# A minibinder at the surface of RimM

The starting design is a helical minibinder of 77 residues that lies across strands and loops of ribosome maturation factor RimM, from an unclassified Demequina.

Starting binder: SKYSPYYILETMLLQYDPDEWKNSPGWKEKMKKMYKLLENDPELFKKVKEIVEKARKDPSYREEFKNFVKELMKRVE

Target: MKLTVARIGRAHGLKGEVTVEVRTDIPEDRLVPGESYETEPASAGPLTIANVRTQAGRWYLKFDQITTREGADAARGVELVIDGEQSDEDDAWYVHELVGLSAQRPGGEVIGEVVDLLSMPAQDILVVKEPNGHRAMIPFVDEFVGEVDLEAGTVVLTPPYGLLAGETPEDTGETRG

Predicted complex (target, then binder):
Amino acid sequence: MKLTVARIGRAHGLKGEVTVEVRTDIPEDRLVPGESYETEPASAGPLTIANVRTQAGRWYLKFDQITTREGADAARGVELVIDGEQSDEDDAWYVHELVGLSAQRPGGEVIGEVVDLLSMPAQDILVVKEPNGHRAMIPFVDEFVGEVDLEAGTVVLTPPYGLLAGETPEDTGETRG
Amino acid sequence: SKYSPYYILETMLLQYDPDEWKNSPGWKEKMKKMYKLLENDPELFKKVKEIVEKARKDPSYREEFKNFVKELMKRVE
Repeated sequence: MKLTVARIGRAHGLKGEVTVEVRTDIPEDRLVPGESYETEPASAGPLTIANVRTQAGRWYLKFDQITTREGADAARGVELVIDGEQSDEDDAWYVHELVGLSAQRPGGEVIGEVVDLLSMPAQDILVVKEPNGHRAMIPFVDEFVGEVDLEAGTVVLTPPYGLLAGETPEDTGETRG
Repeated sequence: SKYSPYYILETMLLQYDPDEWKNSPGWKEKMKKMYKLLENDPELFKKVKEIVEKARKDPSYREEFKNFVKELMKRVE
């Protein structure tokens, strides 16, 4: 499943810069120089971000592959996309279903709030914002992520020690060295 | 498999990023190159796993982890 990060808008200037309509909640983490994105339509990409700037609340991008105004005009409407997951569709959770869930230990102790699900080379990563503002990065795997209850708005987590802020080994139950 | 052999390393890299490594251009592609390097060097991979486990369990090793990652990243730049 493909998720849209941004949609290319109008050309700006003569050297291939474009405005974009941001479609991700974390553009500062997604729209960075050096990142390459597949596109929709696929024939328009992949596109590699060469430069990012913001001005008056608007996002401007340059791509390695688009260096002229004609190229920028032709790219209007192209979407930068990411593959949503490498997970089996039967086990898959969409990021919009997970964001906002209360992350809890077994037994109901609140850990924080789910704010994102990142697709990474080794695994998907659940991003949990702890009460102190720390963003914990939890591998989205069965050992650490238990029941997801969309009706209750909860997800049970058993991460290993060292992934949450201020934690001791006793808090996680982990005993091996 | 239930786990990637790299999943703790990946999480630690995101969590304890040495000096904006994850903000550098193309960092996901650098991670993939690093994984390929480790696939081809089991002894290095063993050392990486040991450093990661130490730094995860004991915060006093996190500077050592960050320094180790800086050196490792030079090999994939």

Binder helix 1 runs through the middle of the site. Its Y7, I8, T11 and L14 cover a largely nonpolar surface that includes target M120, I125, M137, P139 and F144, while E10 and Q15 form hydrogen bonds to the target backbone. Helix 3 rests against the target loop from M120 to A122, and helix 4 reaches target Y161 through R56.

All structures and outcomes here come from computation, and no affinity has been measured. Each trial alters the best design so far, called the reference, and is compared with it.

## Beside the target's M120 loop

Q: In trial 1, what do E10M and K28R do to the starting binder?

A: Predicted affinity falls, and the reference stays. Binder E10 hydrogen-bonds to the backbone of target A122 and Q123, and K28 leans on target M120. Methionine cannot replace those bonds, which may explain the loss. However, the variant cannot be placed reliably on the target, and neither change is tested alone.

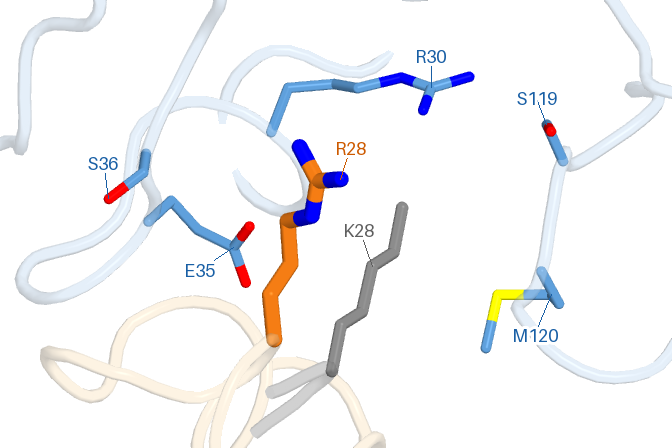
Binder K28R near target S119 and M120, overlaid on the reference pose, with the old side chain gray, the new one orange and target residues blue. In every panel, a dashed line is a polar contact in that particular model; the description keeps to bonds found in a majority of the models.

Q: How does the binder fare with K28P and M31W in trial 2?

A: It is less likely to bind, by the model, so both changes are dropped. The original residues both touch target M120, and the variant's position is too uncertain to give new contacts. Proline could disrupt helix 3, and tryptophan could crowd the target loop.

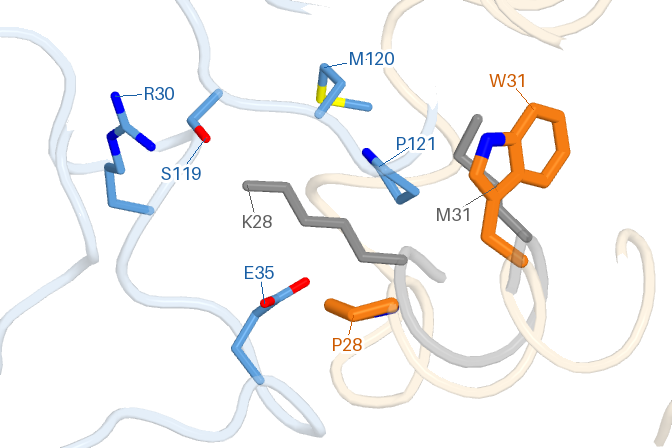
Binder K28P and M31W, overlaid on the reference pose beside target S119, M120 and P121.

## The nonpolar face of helix 1

Q: Trial 3 combines I8L, T11A and K22M. What follows?

A: Predicted affinity rises sharply, and this design becomes the reference. Binder L8 meets target F144, as isoleucine does. A11 keeps threonine's contacts with target M137 and P139 but not L163, while position 22 has no lasting contact before or after. Elsewhere, binder K2 leaves target E143, and the Y7 backbone loses its bond to target Q123.

These contacts do not explain such a gain. Alanine and leucine favor helices more than threonine and isoleucine do, and a small residue may sit more comfortably at position 11, but no single change can be credited.

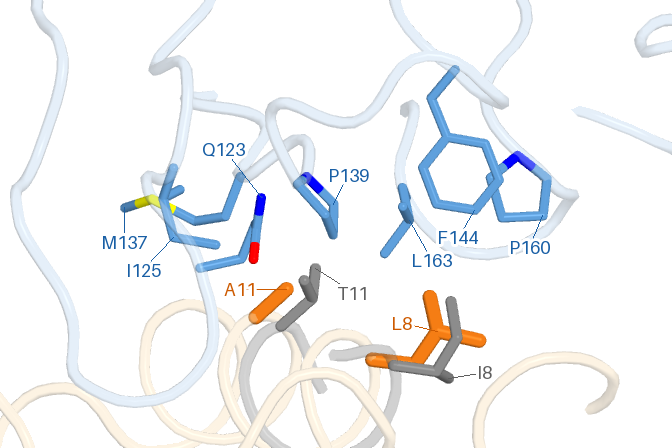
Binder T11A and I8L with target M137, P139, F144 and L163.

Q: What is the effect of M12L with W27F in trial 4?

A: The pair is predicted to stabilize the complex, and both join the reference. Binder F27 lies against target M120, as tryptophan does. Position 12 goes from grazing target L163 to grazing both G162 and L163, and binder Y16 loses a hydrogen bond to the G162 backbone. The contacts offer no clear reason for the improvement.

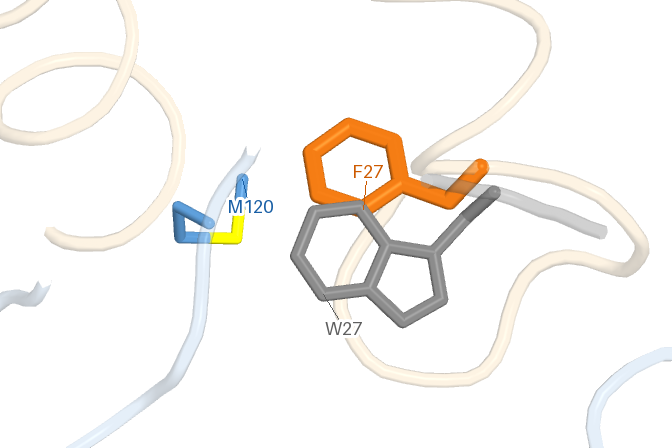
Binder W27F beside target M120, with the earlier binder overlaid on the new pose.

Q: Trial 5 introduces Y7V, A11M and R56S. How does the complex respond?

A: The changes are predicted to destabilize it greatly and are discarded. Binder V7 still meets target Q123 and P139 but lacks tyrosine's reach to V141 and F144. M11 trades target M137 for P160. S56 only brushes target Y161, giving up arginine's backbone hydrogen bond there and its salt bridge to target E174. The binder shifts, plausibly from both lost contacts and added bulk at position 11.

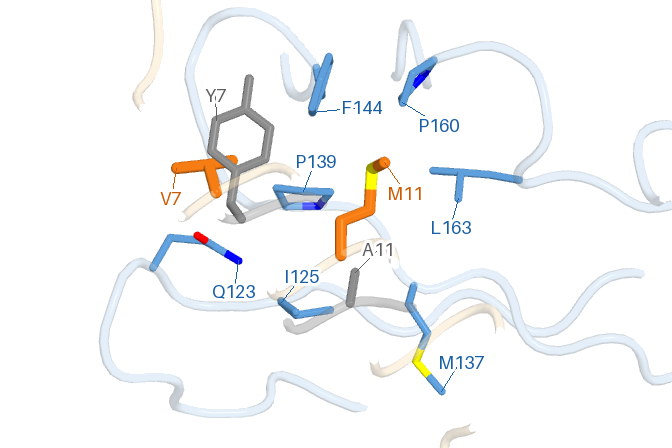
Binder Y7V and A11M among target Q123, M137, P139, F144 and P160.

Q: What happens with L8W and A11L in trial 6?

A: Predicted affinity falls steeply, leaving the reference in place. Binder L11 adds contacts with target Q123 and I125, but the binder moves, W8 finds no stable partner, and both positions 7 and 8 lose target F144. As in trial 5, a larger residue at 11 may push the helix out of place, although the tryptophan could also be responsible.

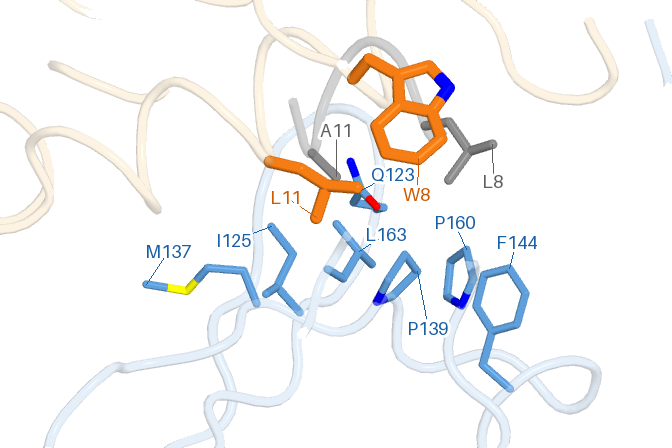
Binder A11L and L8W with target Q123, I125, M137, P139 and F144.

Q: Where do L14F and K57D take the design in trial 7?

A: They are predicted to be very harmful and are not kept. Binder L14 touches target M120 and M137, and F14 adds L118 and I125. D57 loses lysine's contact with target R176 and only skims Y161. The pose shifts, with binder Y7 leaving target Q123 and V141. This trial alone cannot separate the two changes.

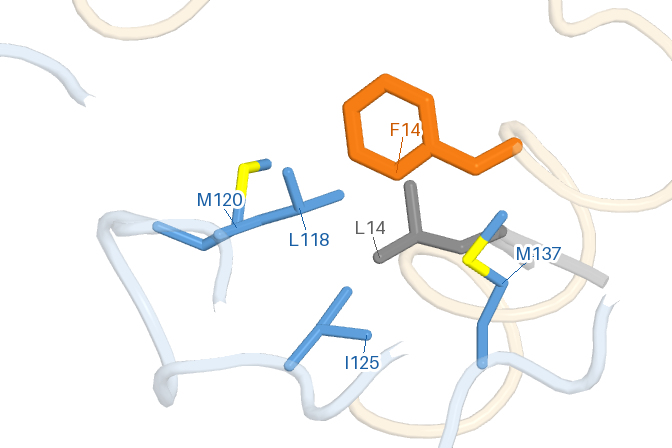
Binder L14F among target L118, M120, I125 and M137.

Q: Trial 8 makes only L14F. What is the result?

A: The binder is far less likely to bind, by the model, so leucine stays. F14 again reaches target L118 and I125, and binder Y3 loses target P160. This change is therefore sufficient for a large loss without K57D. The rigid ring probably fits this surface less well than leucine, even though it touches more of it.

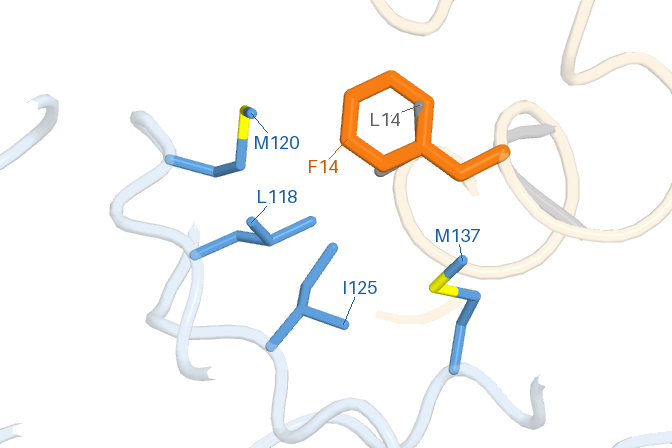
Binder L14F with target L118, M120, I125 and M137, the earlier binder overlaid on the new pose.

## The flanking helices and their neighbors

Q: How do P25R and R56Y perform in trial 9?

A: They are predicted to destabilize the complex severely, and the reference holds. Position 25 makes no persistent target contact in either form. Binder Y56 rests on target P160 and L163 but lacks arginine's bond to the Y161 backbone and salt bridge to E174, and the binder shifts. Losing those polar links would fit trial 5 too, though removing a loop proline could also alter the binder's shape.

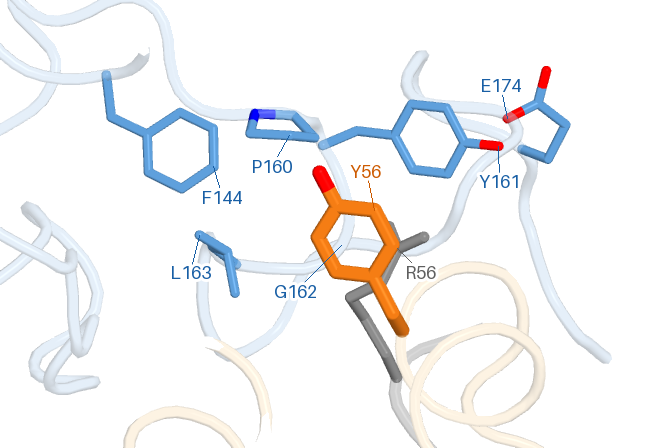
Binder R56Y near target P160, Y161, L163 and E174.

Q: What comes of L14T and K28N in trial 10?

A: Predicted affinity falls a long way, and neither is retained. Binder T14 keeps target M120 but loses M137. N28 keeps target P121 but loses lysine's hydrogen bond to the S119 backbone. Threonine may be too short and polar to span the two methionines, and the missing bond may add to the cost.

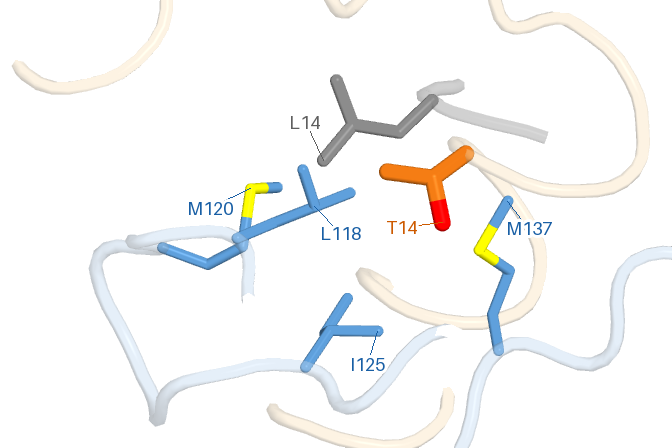
Binder L14T facing target L118, M120, I125 and M137.

## Along the edges of helix 1

Q: Trial 11 tests Q15D. What does it do?

A: It is predicted to be strongly harmful, so glutamine remains. Binder Q15 lies against target H134 and M137 and hydrogen-bonds to the M137 backbone, whereas D15 makes only a hydrogen bond to H134. Aspartate is shorter, charged and lacks an amide donor, so it probably cannot pair with this strand as glutamine does.

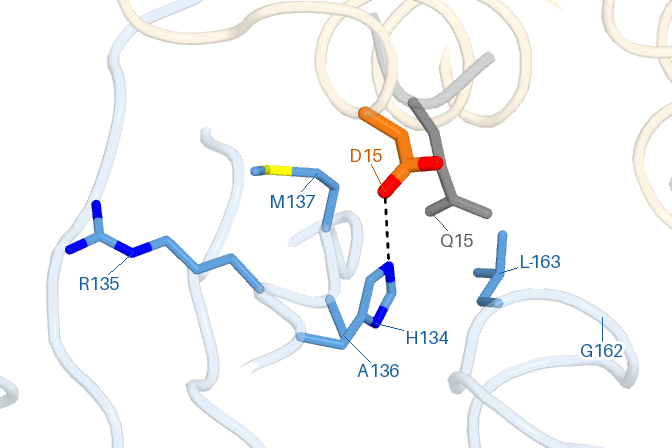
Binder Q15D beside target H134, R135, A136 and M137.

Q: And L12F, in trial 12?

A: The design is more likely to bind, by the model, and becomes the reference. Where leucine only grazes target G162 and L163, F12 settles against them. The ring seems to fill spare room at this edge. Other contacts rearrange too: binder K2 gains a salt bridge to target D142, Y3 moves from target F144 and P160 to V141 and D142, and A11 loses target M137.

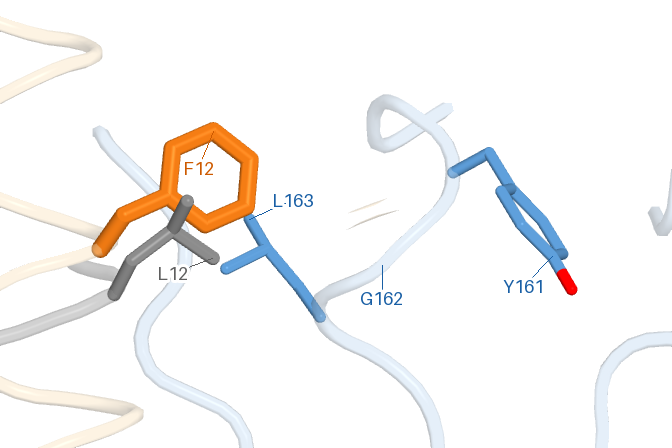
Binder L12F with target Y161, G162 and L163, the earlier binder overlaid on the new pose.

Q: Trial 13 pairs Q15F with K28A. How does it compare?

A: Predicted affinity falls heavily, and the pair is set aside. In the current reference, binder Q15 hydrogen-bonds to target H134 and the backbone of R135 and M137, while K28 bonds to the target S119 backbone. Neither new side chain can make such bonds. That is a likely cause, though there is no dependable structure of the variant complex.

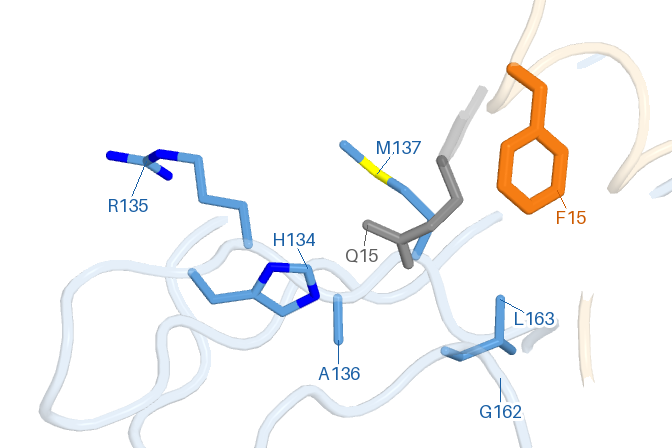
Binder Q15F, overlaid on the reference pose near target H134, R135, M137 and L163.

Q: With F12 now present, what does Q15D do in trial 14?

A: It is again predicted to be very harmful and is rejected. This time the binder cannot be positioned with confidence. A large loss from the same single change in two backgrounds suggests that glutamine's bonds to the target strand matter in both.

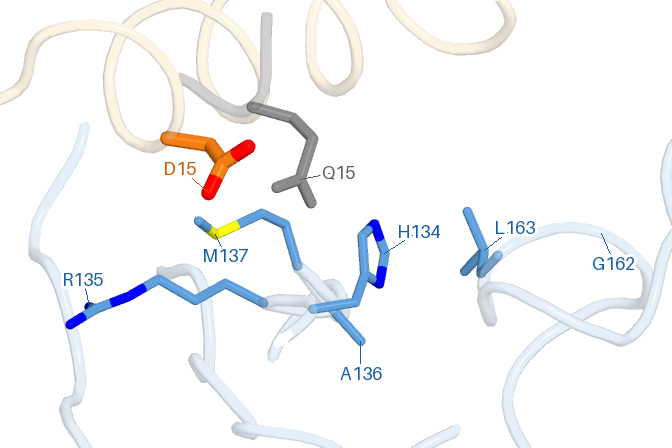
Binder Q15D with target H134, R135, M137 and L163.

Q: What do Y7F and E10L bring in trial 15?

A: By the model, the variant is much less likely to bind, and the reference stands. Y7F removes the hydroxyl from a residue that hydrogen-bonds to target E143. E10L removes the carboxylate that meets the backbone of target A122 and Q123. Trial 1 also points toward E10, but both trials involve a second change and neither yields a trustworthy pose.

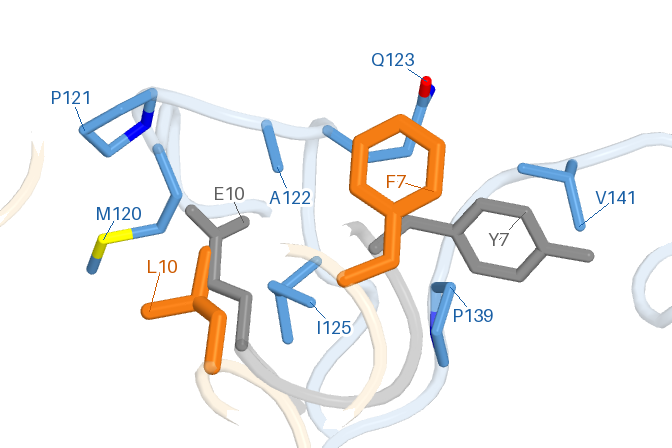
Binder Y7F and E10L, overlaid on the reference pose near target M120, A122, Q123 and P139.

## The whole interface

The best design is that of trial 12, with a predicted affinity far above the start. It carries I8L, T11A, M12F (by way of leucine), K22M and W27F.

Final binder: SKYSPYYLLEAFLLQYDPDEWMNSPGFKEKMKKMYKLLENDPELFKKVKEIVEKARKDPSYREEFKNFVKELMKRVE

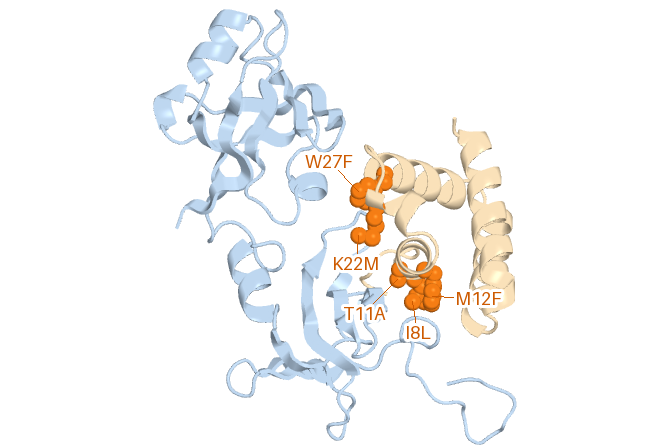
The final complex, with the target pale blue, the binder pale orange and side chains that differ from the start as orange spheres.

The predictions favor a nonpolar helix 1 face bordered by hydrogen bonds to the target backbone. Single changes give the firmest guidance: glutamine at binder position 15 for the strand from target H134 to M137, leucine at 14 against target M120 and M137, and phenylalanine at 12 against target G162 and L163.

Combined changes suggest, less firmly, keeping a small A11 over target P139, Y7 and L8 on target F144, and F27 on target M120. They also favor retaining binder E10, K28 and R56, whose charged side chains reach the backbone of target loops.

The predictions argue against aspartate at 15 and phenylalanine at 14 and, more tentatively, against bulk at 11, proline in helix 3, and replacing the backbone-binding side chains with nonpolar ones.